The target is fungal non-histone chromosomal protein 6.

Target sequence: MPKEKVTRKTKRVERKKKDPNAPKRGLSAYMFFANDNREKVREENPGISFGQVGKMLGERWKALSDSERRPYEEKAATDKKRYEDEKASYNAAAEEDEESS

Starting minibinder sequence: GPSYNDVMGEEAARVFGRNPDLDEEAFDEILEVMLDVSEAAHSPREARRLLRRALRRYVRRWRRRNQ

In silico complex, binder last:
Amino acid sequence: MPKEKVTRKTKRVERKKKDPNAPKRGLSAYMFFANDNREKVREENPGISFGQVGKMLGERWKALSDSERRPYEEKAATDKKRYEDEKASYNAAAEEDEESS
Amino acid sequence: GPSYNDVMGEEAARVFGRNPDLDEEAFDEILEVMLDVSEAAHSPREARRLLRRALRRYVRRWRRRNQ
Repeated sequence: MPKEKVTRKTKRVERKKKDPNAPKRGLSAYMFFANDNREKVREENPGISFGQVGKMLGERWKALSDSERRPYEEKAATDKKRYEDEKASYNAAAEEDEESS
Repeated sequence: GPSYNDVMGEEAARVFGRNPDLDEEAFDEILEVMLDVSEAAHSPREARRLLRRALRRYVRRWRRRNQ
């Protein structure tokens, strides 16, 4: 009998547990680009591997002009501001919890 | 100098270019690793260093599972 496999990963980065109310990380411009374009790349290149999709997305990102990058940079900047605002609210709520107890 | 966005794109192209056999699950998991690194890093240079380490480690684990 093979060894029982423990599927529960020990957390590597373990500062705090995932609170569903904790603010979600801000996405980078590249991540917005990759999410928006991964299906297009697959449709344009039937049968390619997903590794090749990832390579093409990274290369396409590098080849974008400043104007082509701007919408994704704006999404990332907006998402960063959203994250900062949510983090401030989250920290204020945690401070209130500490006091009321 | 390079932004977080430039670093993310460069490191993604690098890991996927070196590993064309990665599947869709690996692609999604790599994006999650990159988010974790961006949350932990305090500069683009630190992000590049952390990304390279984390992505190399991820690929090594993935290859063991798929060999």

All structures and outcomes here are computed predictions, not laboratory measurements.

## Round 1: Y58W

Tyr58, in the binder's third helix, makes no lasting contact with the target. The binder with Y58W is predicted to match the parent sequence, meaning the best design so far, which is replaced only when a variant improves on it. Trp58 also stays off the interface, although some contacts shift elsewhere.

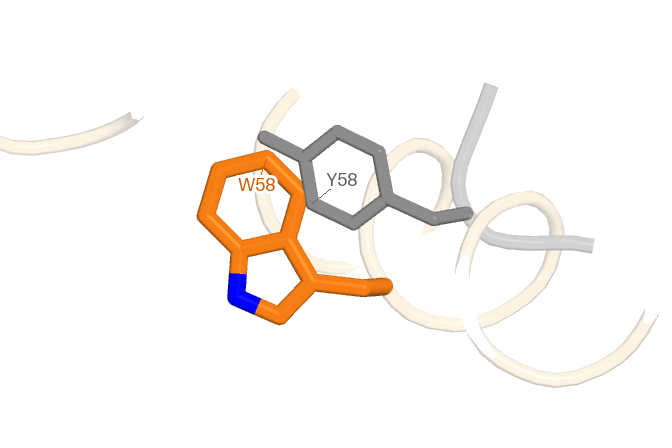
Y58W, with the old side chain gray and the new one orange; target residues, blue in close-ups, are too distant to appear. Only one of the repeated predictions is pictured each time, with dashes for its possible hydrogen bonds; the text counts only contacts that most of the models share.

## Round 2: R57N

Binder Arg57, on the same helix, also lacks a steady partner. R57N leaves predicted binding neither stronger nor weaker. Asn57 finds no partner either, so the positive charge appears dispensable.

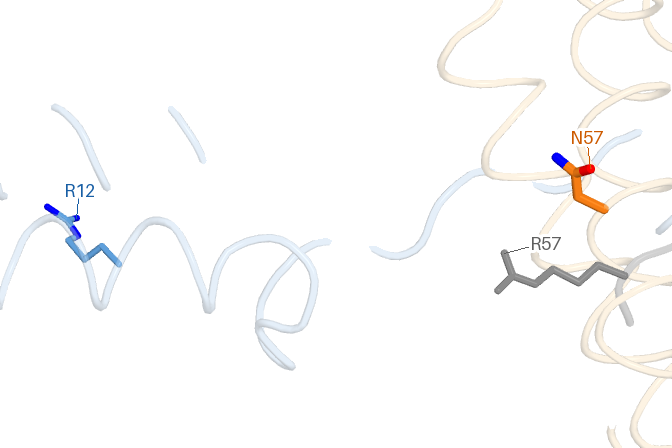
R57N, shown with target Arg12.

## Round 3: F27Q/R57Q

This pair alters binder Arg57 and Phe27, which lies in the second helix against target Arg38, Gly54 and Leu57. The computed verdict is a severely impaired binder. No reliable complex emerges. Loss of the hydrophobic ring is the likelier cause, but the pair alone cannot establish that.

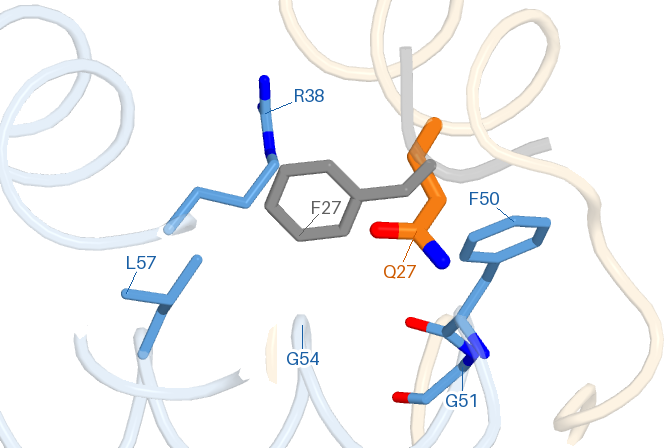
F27Q among target Arg38, Phe50, Gly51, Gly54 and Leu57.

## Round 4: F27Q

F27Q alone removes the same ring from target Arg38, Gly54 and Leu57. Predicted binding is greatly weakened relative to the parent sequence, again without a dependable pose. This mutation is thus sufficient for the damage, probably because a polar amide is a poor occupant of a largely nonpolar patch.

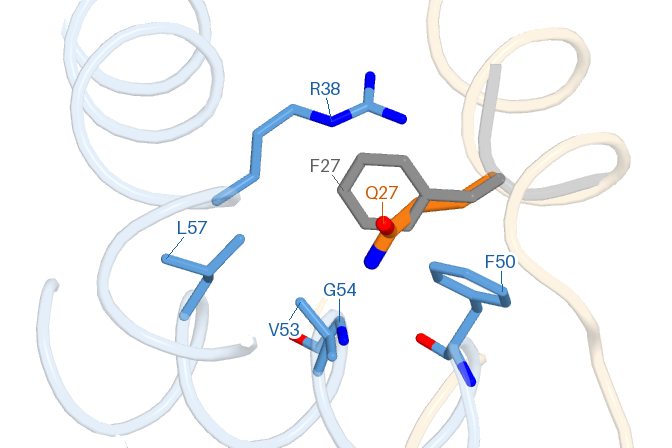
F27Q laid onto the parent's pose, with target Arg38, Phe50, Val53, Gly54 and Leu57.

## Round 5: F16L/G17A

In the binder's first helix, Phe16 covers target Gly51, Gly54 and Lys55, while Gly17 grazes that lysine. The binder with F16L/G17A is predicted to underperform the parent sequence. Its placement is uncertain. A flat ring may suit the backbone exposed at the target's glycines, but either mutation could be responsible.

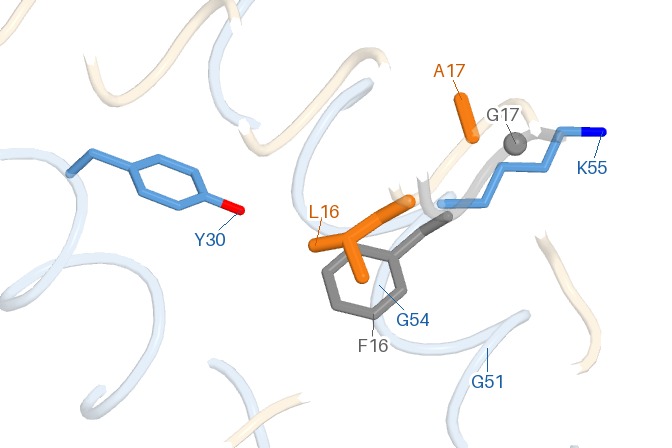
F16L/G17A beside target Tyr30, Gly51, Gly54 and Lys55.

## Round 6: P20S

Pro20, in a binder loop, hydrogen-bonds through its backbone to target Ser49. P20S renders the binder neither more nor less potent in the prediction. Ser20 keeps the bond, which apparently does not depend on proline's rigid ring.

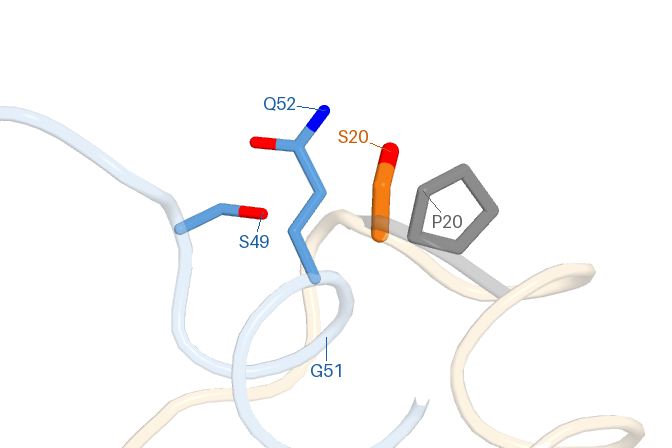
P20S near target Ser49, Gly51 and Gln52.

## Round 7: L35I

Leu35, in the binder's second helix, rests on target Arg25 and Leu27. For L35I, the computed verdict is an equivalent binder. Ile35 retains these partners and adds target Met31, suggesting that either aliphatic shape serves here.

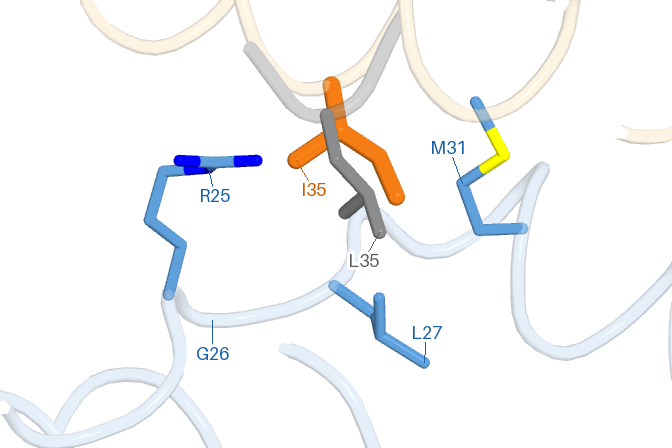
L35I with target Arg25, Gly26, Leu27 and Met31.

## Round 8: D28N

Asp28, in the binder's second helix, forms a salt bridge with target Arg38. With D28N, predicted binding is essentially unchanged. Asn28 hydrogen-bonds to the same arginine, so a neutral polar group seems able to replace the charge.

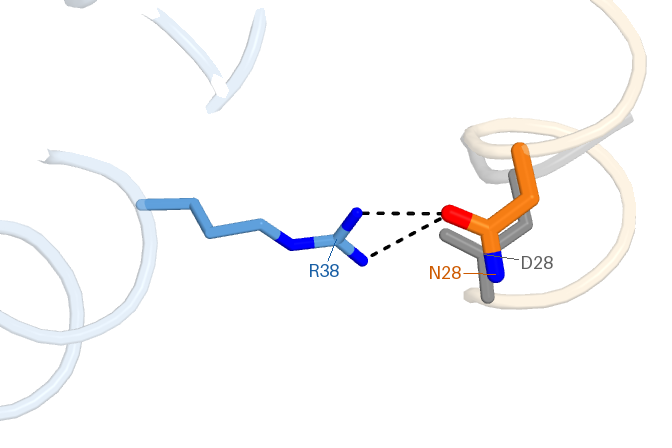
D28N beside target Arg38.

## Round 9: L22S

Binder loop residue Leu22 shares a backbone hydrogen bond with target Gly51. The binder with L22S falls below the parent sequence in predicted binding, and cannot be placed with confidence. Serine has the same backbone, so that bond does not explain the loss; leucine's side chain may help shape the loop.

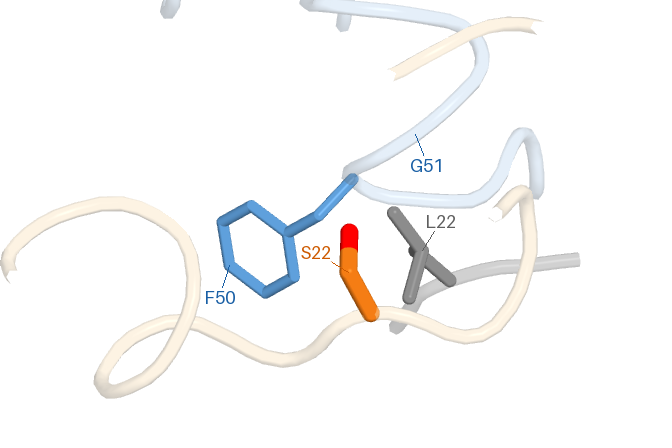
L22S near target Phe50 and Gly51.

## Round 10: G17L/F27V

Binder Gly17 just reaches target Lys55, and binder Phe27 lies against target Arg38, Gly54 and Leu57. G17L/F27V renders the binder far less potent in the prediction. No convincing complex forms. Valine may be too short to replace the ring, although its effect cannot be separated from that of the added bulk at position 17.

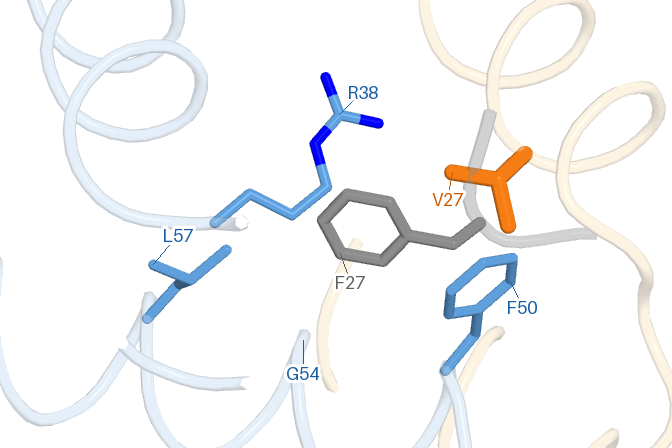
F27V among target Arg38, Phe50, Gly54 and Leu57.

## Round 11: G9A

Gly9, in the binder's first helix, makes only glancing contact with target Tyr30, Gly58 and Trp61. The computed verdict on G9A is a greatly improved binder, and it becomes the parent sequence.

Ala9 nestles against those residues and target Lys62, while binder Asn5 gains a hydrogen bond to target Ser28 and contact with target Tyr30. The methyl group probably fills a small hollow beside the aromatic rings. Alanine also favors a helix more than glycine does, which may steady this segment.

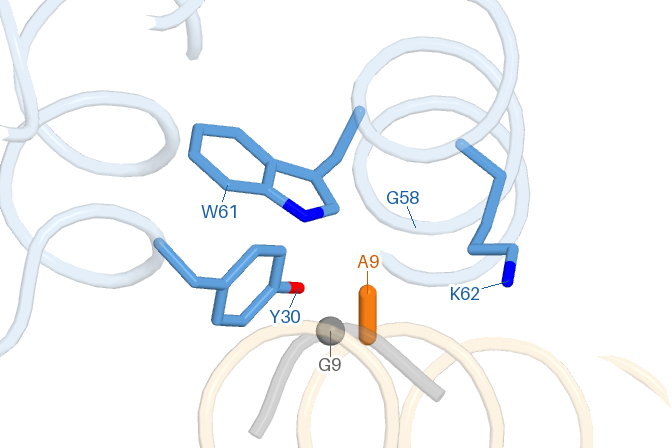
G9A among target Tyr30, Gly58, Trp61 and Lys62.

## Round 12: G17Q

G17Q adds a side chain where binder Gly17 only brushes target Lys55. Predicted binding is weakened relative to the new parent sequence. Gln17 leans on the lysine, but binder Phe27 loses the contact it has in this parent with target Phe50. Extra bulk may nudge the binder out of position.

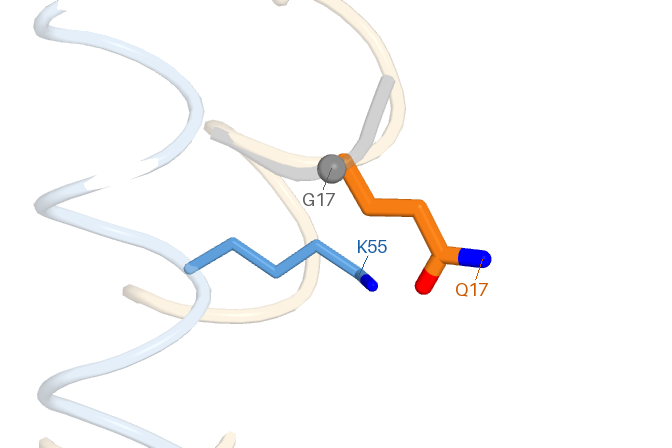
G17Q beside target Lys55.

## Round 13: A12Q

Ala12, in the binder's first helix, touches target Tyr30. The binder with A12Q is predicted to outbind the parent sequence, and the mutation is kept alongside G9A. Gln12 preserves the packing and hydrogen-bonds to target Tyr30 and the backbone of target Gly54. Glutamine probably suits this site because its amide reaches polar partners that alanine cannot engage.

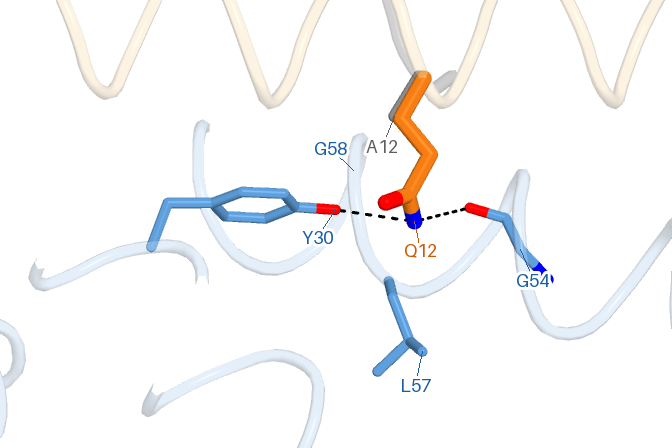
A12Q with target Tyr30, Gly54, Leu57 and Gly58.

## Round 14: L31F

Leu31, in the binder's second helix, skims target Met31, Asn35 and Arg38. L31F makes no clear difference to predicted affinity and is not adopted in this round. The ring settles on target Met31 and Ala34, but binder Leu35 loses target Leu27, so gain and loss may cancel.

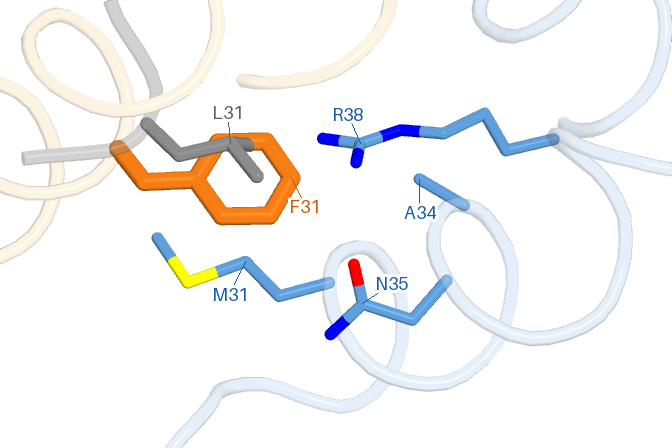
L31F near target Met31, Ala34, Asn35 and Arg38.

## Round 15: D28F/L31F

Phenylalanines replace binder Asp28, which pairs with target Arg38, and the loosely engaged binder Leu31. The computed verdict is an impaired binder. Binder Phe28 lies against the arginine, and binder Phe31 meets target Met31 and Asn35. Since L31F alone is neutral, the likely cost is the lost polar partner for target Arg38.

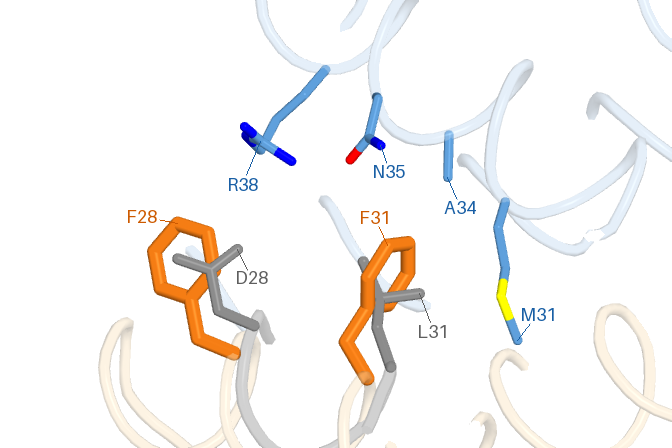
D28F/L31F with target Met31, Ala34, Asn35 and Arg38.

## Round 16: D28N

D28N again removes the charge that pairs with target Arg38, now in a binder carrying G9A/A12Q. Predicted binding is about level with the parent sequence, so Asp28 stays. Asn28 once more hydrogen-bonds to the arginine, suggesting that polarity matters more than charge here.

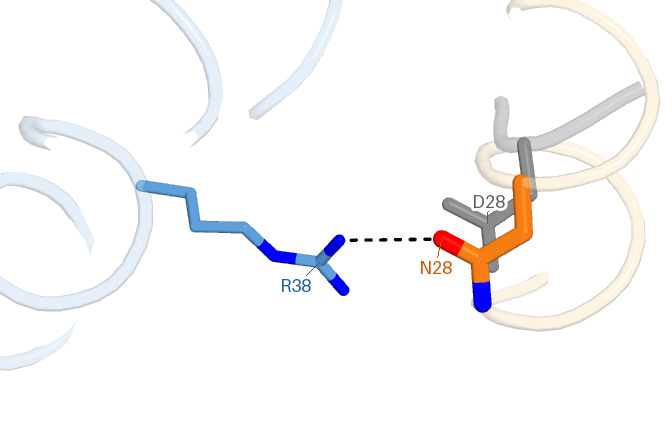
D28N with target Arg38.

## Round 17: F27L/L31F

In this parent, binder Phe27 contacts target Arg38, Phe50, Gly54 and Leu57, while binder Leu31 lightly touches target Met31, Asn35 and Arg38. The binder with F27L/L31F is predicted to outbind the parent sequence, and both mutations are carried forward.

Binder Leu27 keeps only target Arg38 and Phe50, and binder Phe31 rests on target Met31. Binder Met8, Phe16 and Pro20 gain contacts with target Ser28, Phe50 and Gly51, respectively, although binder Leu35 loses target Leu27. The smaller residue at 27 may let the binder seat better. Comparison with round 14 points to F27L, but it may need Phe31 alongside it.

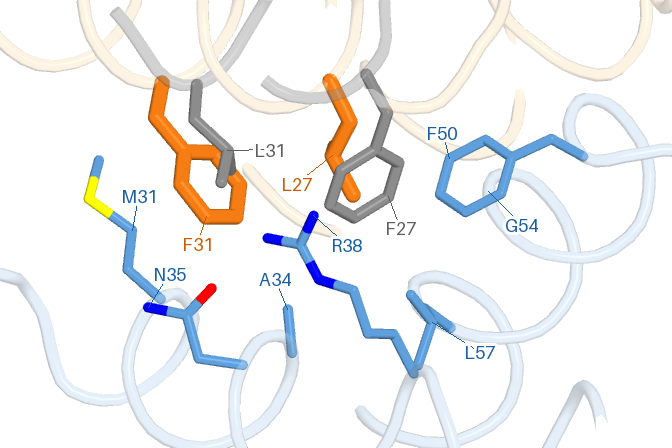
F27L/L31F with target Met31, Ala34, Asn35, Arg38, Phe50, Gly54 and Leu57.

## Round 18: D23I/L27I

Binder loop residue Asp23 scarcely reaches target Phe50, while binder Leu27 sits against target Arg38 and Phe50. D23I/L27I renders the binder far less potent in the prediction and is discarded. Ile23 now meets target Phe50, but Ile27 retains only target Arg38. Branching near the backbone may fit position 27 poorly, as with valine, although neither substitution is tested alone.

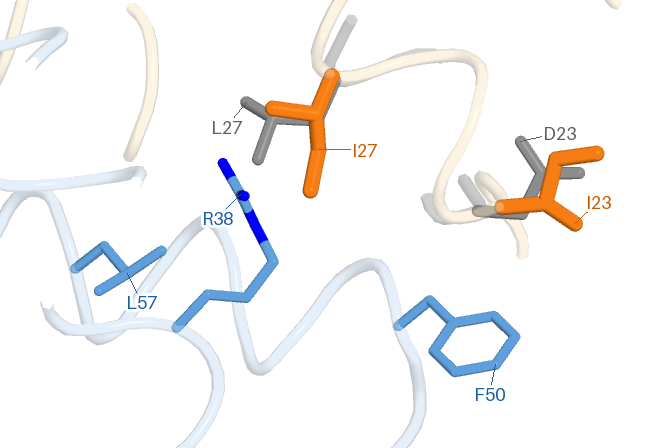
D23I/L27I near target Arg38, Phe50 and Leu57.

## The final design

The best design carries G9A/A12Q/F27L/L31F. Its complex is confidently modelled, and it is predicted to bind far better than the starting sequence.

Final sequence: GPSYNDVMAEEQARVFGRNPDLDEEALDEIFEVMLDVSEAAHSPREARRLLRRALRRYVRRWRRRNQ

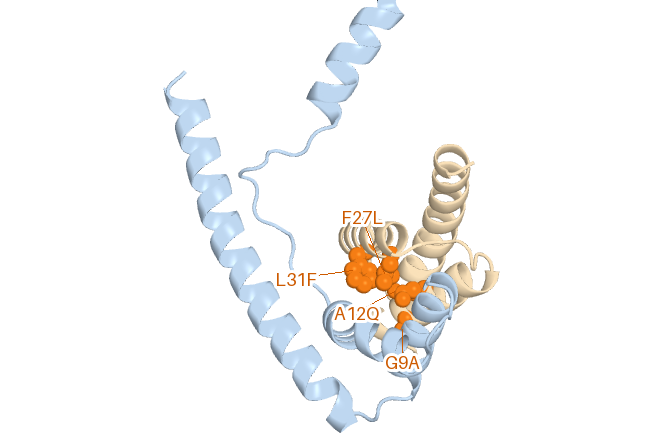
The final complex, with the target pale blue, the binder pale orange and the side chains changed by G9A/A12Q/F27L/L31F as orange spheres.

## What the target asks of a binder

Along the binder's first helix, the predictions favor a close fit around target Tyr30 and Trp61: alanine at position 9 for packing, and glutamine at 12 for hydrogen bonds. The best design also keeps Phe16 over target Gly51 and Gly54, glycine at 17 and leucine at loop position 22.

In the second helix, they favor a hydrophobic residue at 27 against target Arg38 and Phe50, with leucine paired with Phe31 faring best. Position 28 prefers a polar partner for target Arg38, either aspartate or asparagine, and 35 accepts leucine or isoleucine. Acidic binder residues meet the surrounding positive charges, though their contribution is untested: Asp6 pairs with target Arg69, Glu10 with target Lys62, Glu24 with target Arg38 and Arg42, and Glu32, Asp36 and Glu39 with target Arg25.

The predictions disfavor glutamine at binder positions 17 and 27 and serine at 22. Paired mutations also argue, less firmly, against leucine at 16, valine or isoleucine at 27, isoleucine at 23 and phenylalanine at 28. The single changes at 57 and 58, away from the interface, offer no predicted gain.